The target was a putative 3-ketoacyl-ACP reductase from Bacillota, possibly a single domain of it: MLNEQVAIVTGASRGIGRQVAIQLAQSGAKVVVNYASNPSKAEEVVKAIEEFGGTAIPVQGDVSKPTEV

The starting nanobody, numbered sequentially along its chain: QVQLVESGGGSVQAGGSLRLSCAASGSISSIAFMAWFRQAPGKGREGVAVIGIVTYYADAVKGRFTISQDNAKNTLYLQMNSLKPEDTAMYYCAALLFRGSVYLLLNPNEYHYWGQGTQVTVSS

Folding the sequences together gives this model.
């Protein structure tokens, strides 16, 4: 169980990344659905997670680059 | 190779505030996330706050603690307000280099570099 974890999944809007994001959320993790250019696909994954009671947010960007927050 | 050095720990009465600092040096351009973890006696290290393309707080500190960074000084901060005795712990700065596709951001095993820790003690 991952109930106290926050997972970030890169390339999570499709393919294997989508599957991994959904499975982590099913295990109880809050999931950051990271995507490069297609917010609609990322939002579809977030919505799929929310439909079974999971928690997710979509976040655009390259996690390997430094950011100012 | 990254070096992290924490400072700012100390003793404070419940309700008080402290600000922790973590100076980063070395090959810091590859850091994707920085985090504060804490470890109370007899317990494992637990995630407190993470900063990167997202900012996240553990439920126990949300609304009381603020993570921030000053990229010009390569310094990570943790502002701790409304401190409680249960916040007593050794606080560690940690850095995550992003080299895969999935990371558990509050899992200490994901973090590649660690500071030596700074003690925070909150008395009743």
């Amino acid at each position: 169980m991952l109930n106290e974890q926050v997972a970030i999944v890169t390339g999570a809007s499709r393919g294997i990344g989508r599957q991994v994001a959904i499975q982590l959320a099913q295990s109880g993790a809050k999931v950051v659905v990271n995507y490069a250019s297609n917010p609609s696909k990322a939002e579809e994954v977030v919505k799929a997670i929310e439909e079974f009671g999971g928690t997710a947010i979509p976040v655009q960007g390259d996690v390997s680059k430094p950011t100012e927050v | 190779q990254v070096q992290l050095v924490e400072s700012g720990g100390g003793s404070v009465q419940a309700g008080g505030s402290l600000r922790l600092s973590c100076a980063a040096s070395g090959s810091i351009s590859s850091i994707a996330f920085m985090a504060w973890f804490r470890q109370a006696p007899g317990k494992g290290r637990e995630g407190v706050a993470v900063i990167g393309i997202v900012t996240y707080y553990a439920d126990a500190v949300k609304g009381r603690f603020t993570i921030s960074q000053d990229n010009a000084k390569n310094t990570l901060y943790l502002q701790m307000n409304s401190l409680k005795p249960e916040d007593t712990a050794m606080y560690y700065c940690a850095a995550l280099l992003f080299r895969g596709s999935v990371y558990l951001l509050l899992n200490p095993n994901e973090y590649h570099y660690w500071g030596q820790g700074t003690q925070v003690t909150v008395s009743s």

Every complex here was modeled, and every binding outcome is a prediction from those models, not a measurement.

We began with p.Val54Ile in CDR2 and p.Phe98Lys in CDR3, and predicted affinity was higher. Ile54 kept valine's contacts with target Val32 and Val59 and reached Ile8 too, plausibly filling that hydrophobic surface better. Lys98 traded phenylalanine's contacts with target Val63 and Ser64 for Pro66. Neither edit could take sole credit, and both went into the parent, our running best.

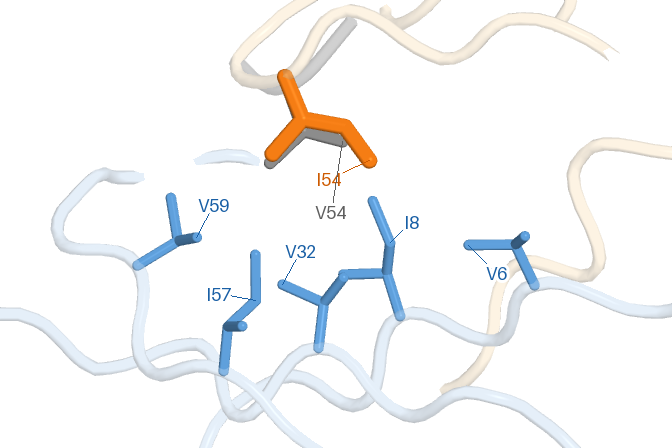
The p.Val54Ile edit near target Ile8, Val32 and Val59, with the old side chain gray, the new one orange and target residues blue. Here and below, any dashes link polar atoms that lie close in one sampled model; only those that persist from model to model count as bonds in the text.

The next design combined p.Ile54Trp with two CDR3 edits, p.Tyr103Trp and p.Asn107Ser, and computed binding went down. Trp54 lost target Ile8 and spread onto Val6 and Ile57. Trp103 added target Thr10 to tyrosine's contacts, while residue 107 only grazed target Gln5 either way. The indole rings may have been too bulky, and we kept the parent.

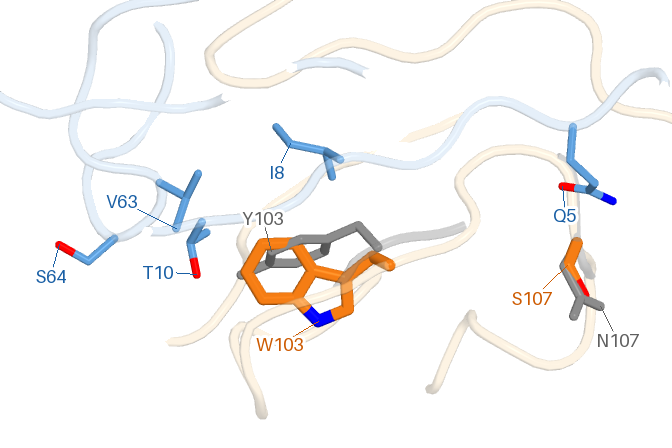
The p.Tyr103Trp and p.Asn107Ser edits with target Gln5, Ile8, Thr10 and Val63.

Then came p.Leu105Ile alone, and the design ranked better. This CDR3 residue lay along a target strand, its backbone hydrogen-bonded to Val6. Leucine's side chain had touched only target Ile8, whereas isoleucine touched Val6 as well. Branching close to the backbone suits an extended strand, which may also have helped. Ile105 was carried forward.

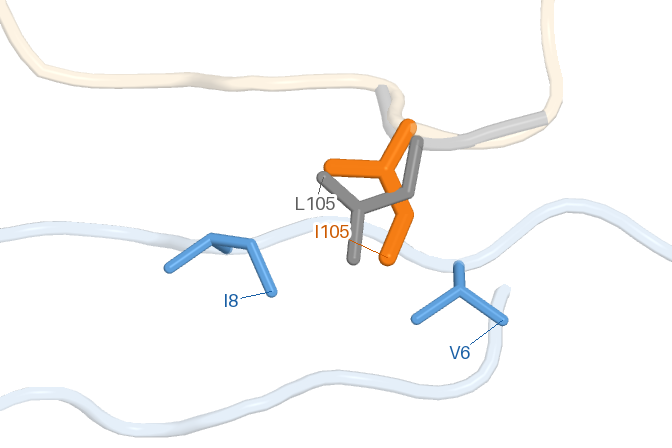
The p.Leu105Ile edit beside target Val6 and Ile8.

With p.Ser101Ala, p.Tyr103Ile and p.Ile105Phe together, the predicted loss was large. All three CDR3 positions kept their backbone hydrogen bonds, to target Thr10, Ile8 and Val6 respectively, which pointed toward the side chains. Ile103 no longer reached target Val63. Phe105 extended to target Val32, but binder Ile54 lost Ile8, perhaps crowded by the ring. The parent stood.

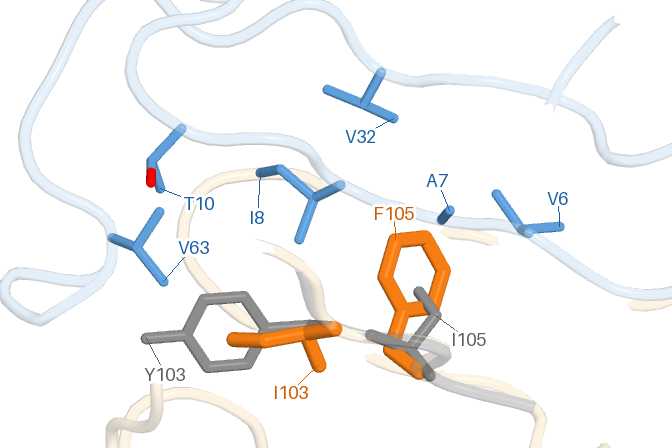
The p.Tyr103Ile and p.Ile105Phe edits among target Val6, Ile8, Val32 and Val63.

For p.Lys98Leu, predicted binding was improved. In the parent, lysine had rested against target Ser64 and hydrogen-bonded to its backbone. Leucine gave up that bond but touched both Ser64 and Val63, so covering the nonpolar valine seemed worth more than the polar contact. Binder Ile53 also exchanged target Gly61 for Asn34. This design became the parent.

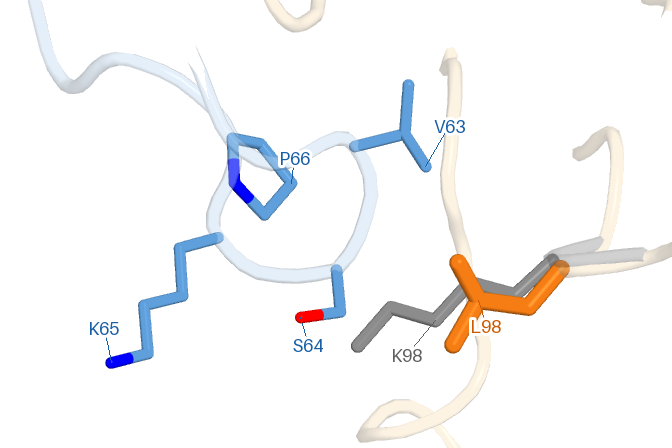
The p.Lys98Leu edit at the target loop spanning Val63 to Pro66.

Pairing p.Tyr56Leu in CDR2 with p.Leu106Met in CDR3 gave a design that ranked worse. Both positions leaned on target Val6 before and after, and binder Val102 even gained target Val9. The contacts did not explain the result, and neither edit was kept.

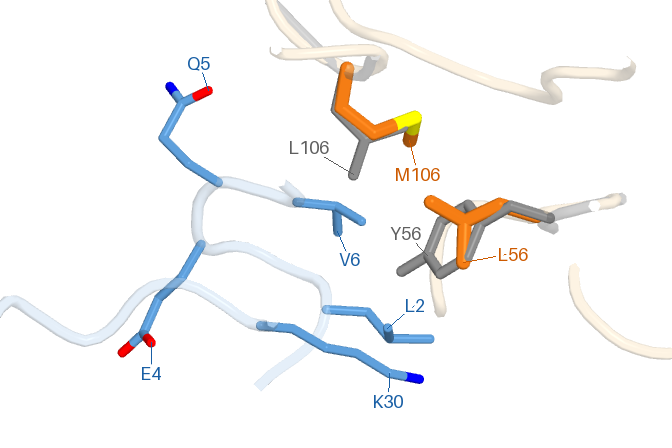
The p.Tyr56Leu and p.Leu106Met edits near target Gln5, Val6 and Lys30.

After p.Gly52Asp, p.Ser101Gly and p.Ile105Leu, predicted affinity was much lower. In CDR2, Asp52 formed a salt bridge with target Lys65, but glycine's backbone hydrogen bond to Thr67 disappeared and the nanobody settled differently. Gly101 still bonded to target Thr10, while Leu105 lost its side-chain contact with target Val6. The new charge pair evidently did not compensate, and the parent was retained.

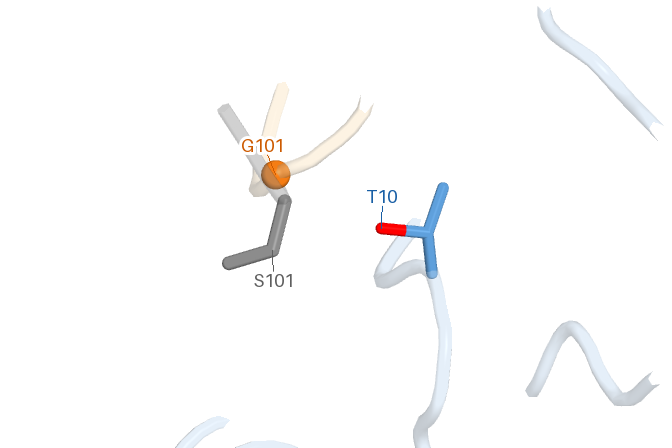
The p.Ser101Gly edit next to target Thr10.

Three CDR3 edits, p.Gly100Pro, p.Ser101Thr and p.Glu110Ala, produced a predicted gain. Thr101 made the same backbone hydrogen bonds to target Thr10 as serine had. Gly100 had only brushed that residue, and Pro100 had no lasting target contact; nor did position 110 before or after. The contacts offered no explanation, though proline and threonine might have steadied the loop. All three edits joined the parent.

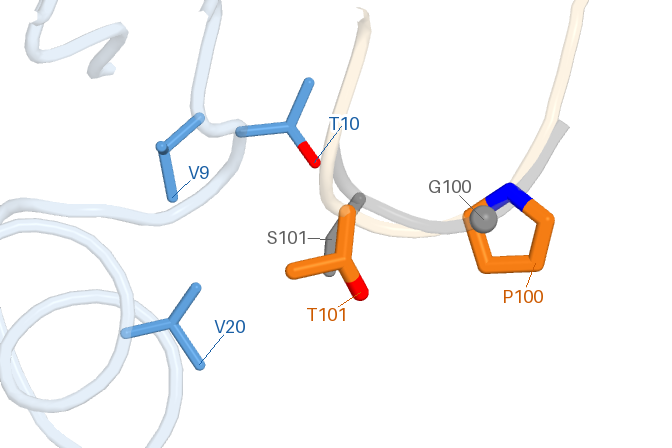
The p.Ser101Thr and p.Gly100Pro edits near target Val9, Thr10 and Val20.

We next tried p.Tyr103Arg, p.Leu104Ser and p.Leu106Val, and computed binding fell sharply. The nanobody could not be placed reliably, so there were no new contacts to read. In the parent, Tyr103 had covered target Ile8, Thr10 and Val63, Leu104 had met Ala7, and Leu106 had met Val6. Charged, polar or shorter replacements probably stripped away too much hydrophobic surface, and the design was dropped.

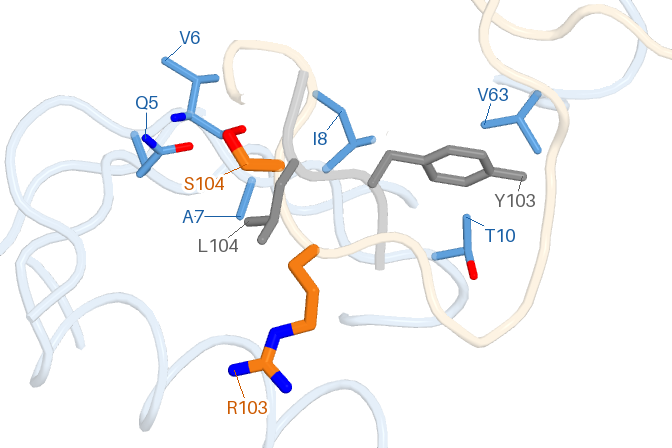
The p.Tyr103Arg and p.Leu104Ser edits, laid onto the parent's pose, with target Ala7, Ile8, Thr10 and Val63.

The combination of p.Tyr56Gln, p.Tyr103Leu and p.Leu106His ranked far worse. Its placement on the target was also too uncertain to interpret. It had removed the ring at binder position 103 and put polar groups at 56 and 106, both formerly against target Val6. Any of these could have hurt, and we stayed with the parent.

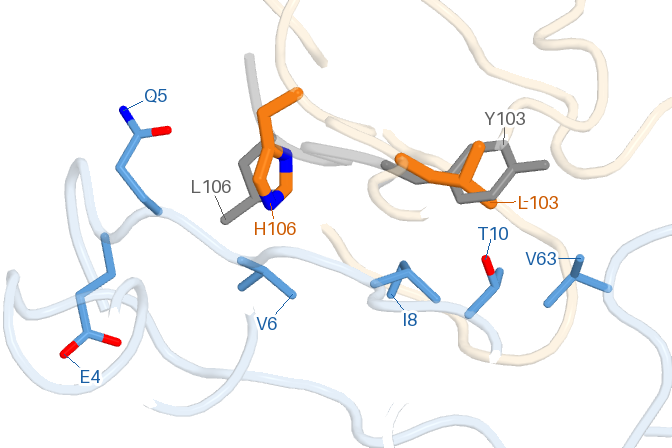
The p.Tyr103Leu and p.Leu106His edits with target Val6, Ile8, Thr10 and Val63.

On its own, p.Ile105Leu left predicted binding greatly reduced. Leucine kept the backbone hydrogen bond to target Val6, but its side chain again touched only Ile8. Binder Ile53 and Ile54 also lost target Asn34 and Val32, respectively. Since leucine and isoleucine are isomers, shape seemed to matter here beyond hydrophobicity. Ile105 stayed.

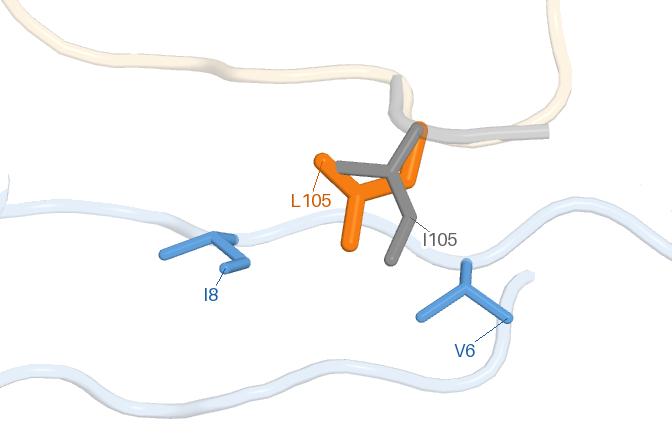
The p.Ile105Leu edit facing target Val6 and Ile8.

When p.Thr101Ser, p.Ile105Leu and p.Leu106Asn were combined, computed binding went far down. Ser101 preserved the bonds to target Thr10. Asn106 touched target Gln5 and Val6 and added hydrogen bonds to the backbone of Glu4 and Val6. But Leu105 again lost side-chain contact with target Val6, and that edit alone had brought a large predicted loss, so the other two could not be judged. None was adopted.

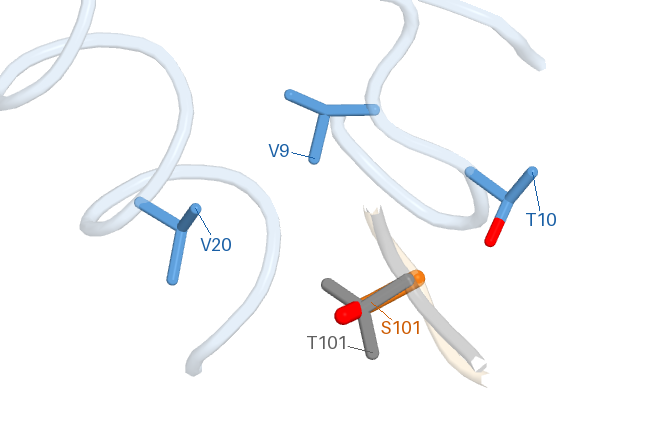
The p.Thr101Ser edit near target Val9, Thr10 and Val20.

A design carrying p.Ile31Leu in CDR1 and p.Leu98Tyr had much lower predicted affinity. Leu31 just skimmed target Pro66, where isoleucine had made no consistent contact. Tyr98 met target Val63 and Ser64, as leucine had, and binder Ile53 lost target Asn34. These small differences hardly explained so large a drop. The parent remained.

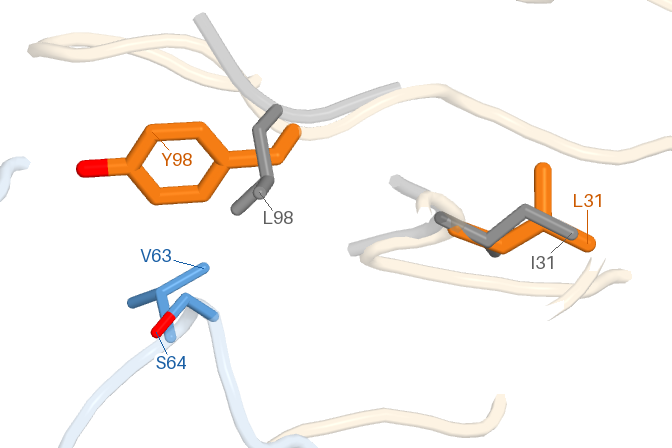
The p.Leu98Tyr and p.Ile31Leu edits with target Val63 and Ser64.

For p.Leu98Trp with p.Thr101Ser, the result was a large predicted loss. Trp98 kept target Ser64 but lost Val63, although binder Phe33 now touched that valine. Ser101 held the same backbone bonds as threonine. The large ring may have fitted the target loop poorly, but the edits were not separated, and both were discarded.

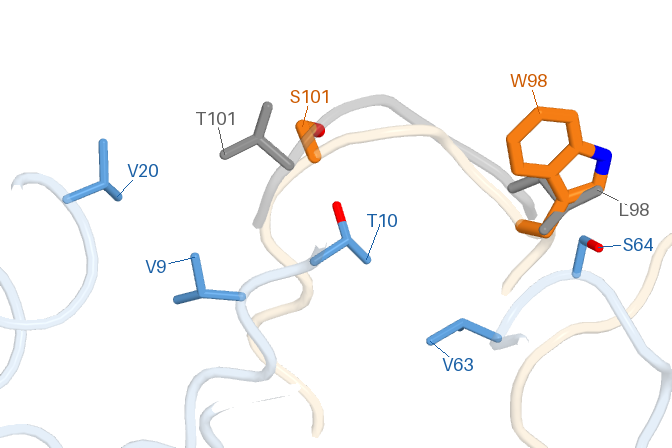
The p.Thr101Ser and p.Leu98Trp edits with target Thr10, Val63 and Ser64.

The single edit p.Ile31Trp ranked far worse. Neither side chain made sustained contact with the target, yet the nanobody moved: its Leu98 lost target Val63 and Ser64, and its Ile53 lost Val63. New contacts from binder Tyr56 and Val102 did not make up for it. The bulky ring probably acted indirectly, by disturbing neighboring binder loops, and we kept Ile31.

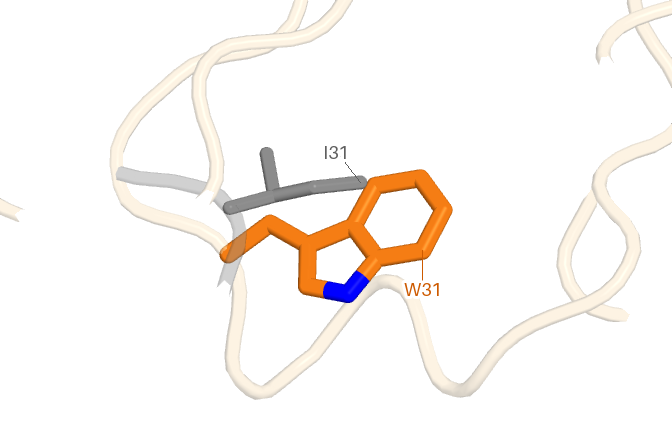
The p.Ile31Trp edit, with no target residue close enough to be drawn.

With p.Tyr103Ile alone, computed binding went down steeply. Isoleucine kept the backbone hydrogen bond and side-chain contact with target Ile8, but lost Thr10 and Val63. Tyrosine's ring had apparently bridged the target strand and the neighboring loop, a span too long for isoleucine. The parent was kept.

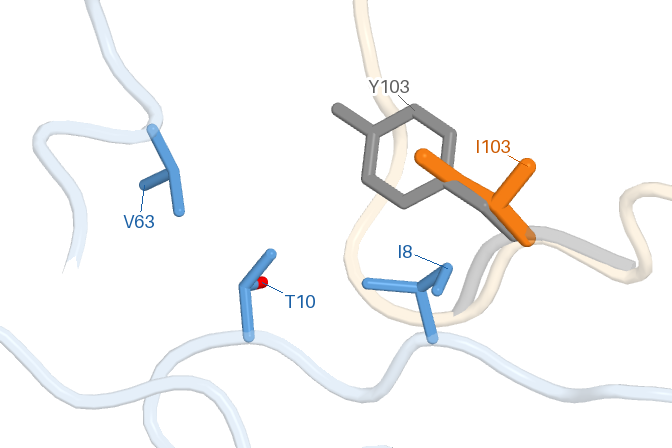
The p.Tyr103Ile edit with target Ile8, Thr10 and Val63.

That parent was the best design overall. It differed from the start by p.Val54Ile, p.Phe98Leu, p.Gly100Pro, p.Ser101Thr, p.Leu105Ile and p.Glu110Ala, and it ranked far better, with a confidently predicted interface.

Its sequence was: QVQLVESGGGSVQAGGSLRLSCAASGSISSIAFMAWFRQAPGKGREGVAVIGIITYYADAVKGRFTISQDNAKNTLYLQMNSLKPEDTAMYYCAALLLRPTVYLILNPNAYHYWGQGTQVTVSS

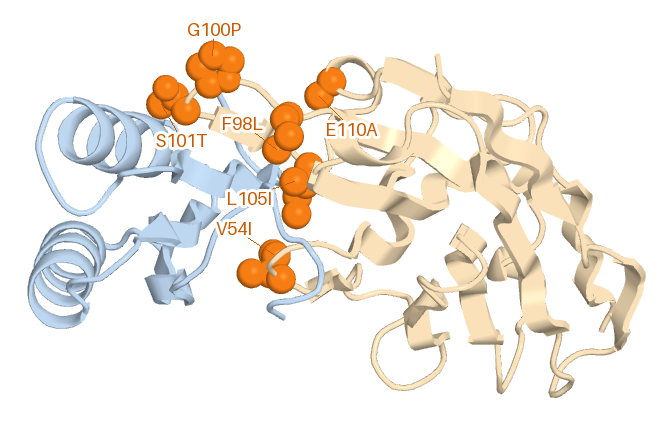
The whole final complex, with the target pale blue, the binder pale orange and side chains that differ from the start as orange spheres.

So what did this target want? The predictions favored a CDR3 running alongside its strand, with binder residues 101, 103 and 105 making backbone hydrogen bonds to target Thr10, Ile8 and Val6. Side-chain shape then distinguished the designs. Single edits supported tyrosine at 103 to reach target Val63, isoleucine at 105 to cover Val6 and Ile8, and leucine over lysine at 98, against Val63 and Ser64.

Ile54, Pro100, Thr101 and Ala110 in the binder were favored only within groups of edits. Around the core, the best model placed binder Phe33 and Ile54 on target Ile8, Ile53 on Asn34 and Val63, Val102 on Leu24, Leu104 on Ala7, and Tyr56 and Leu106 on Val6.

The predictions argued most directly against leucine at binder position 105, isoleucine at 103 and tryptophan at 31. With less certainty, they disfavored bulky rings at 54, 98 and 105, and polar or charged replacements along the hydrophobic face. What they favored was closely fitted, largely nonpolar side chains around an intact backbone pairing.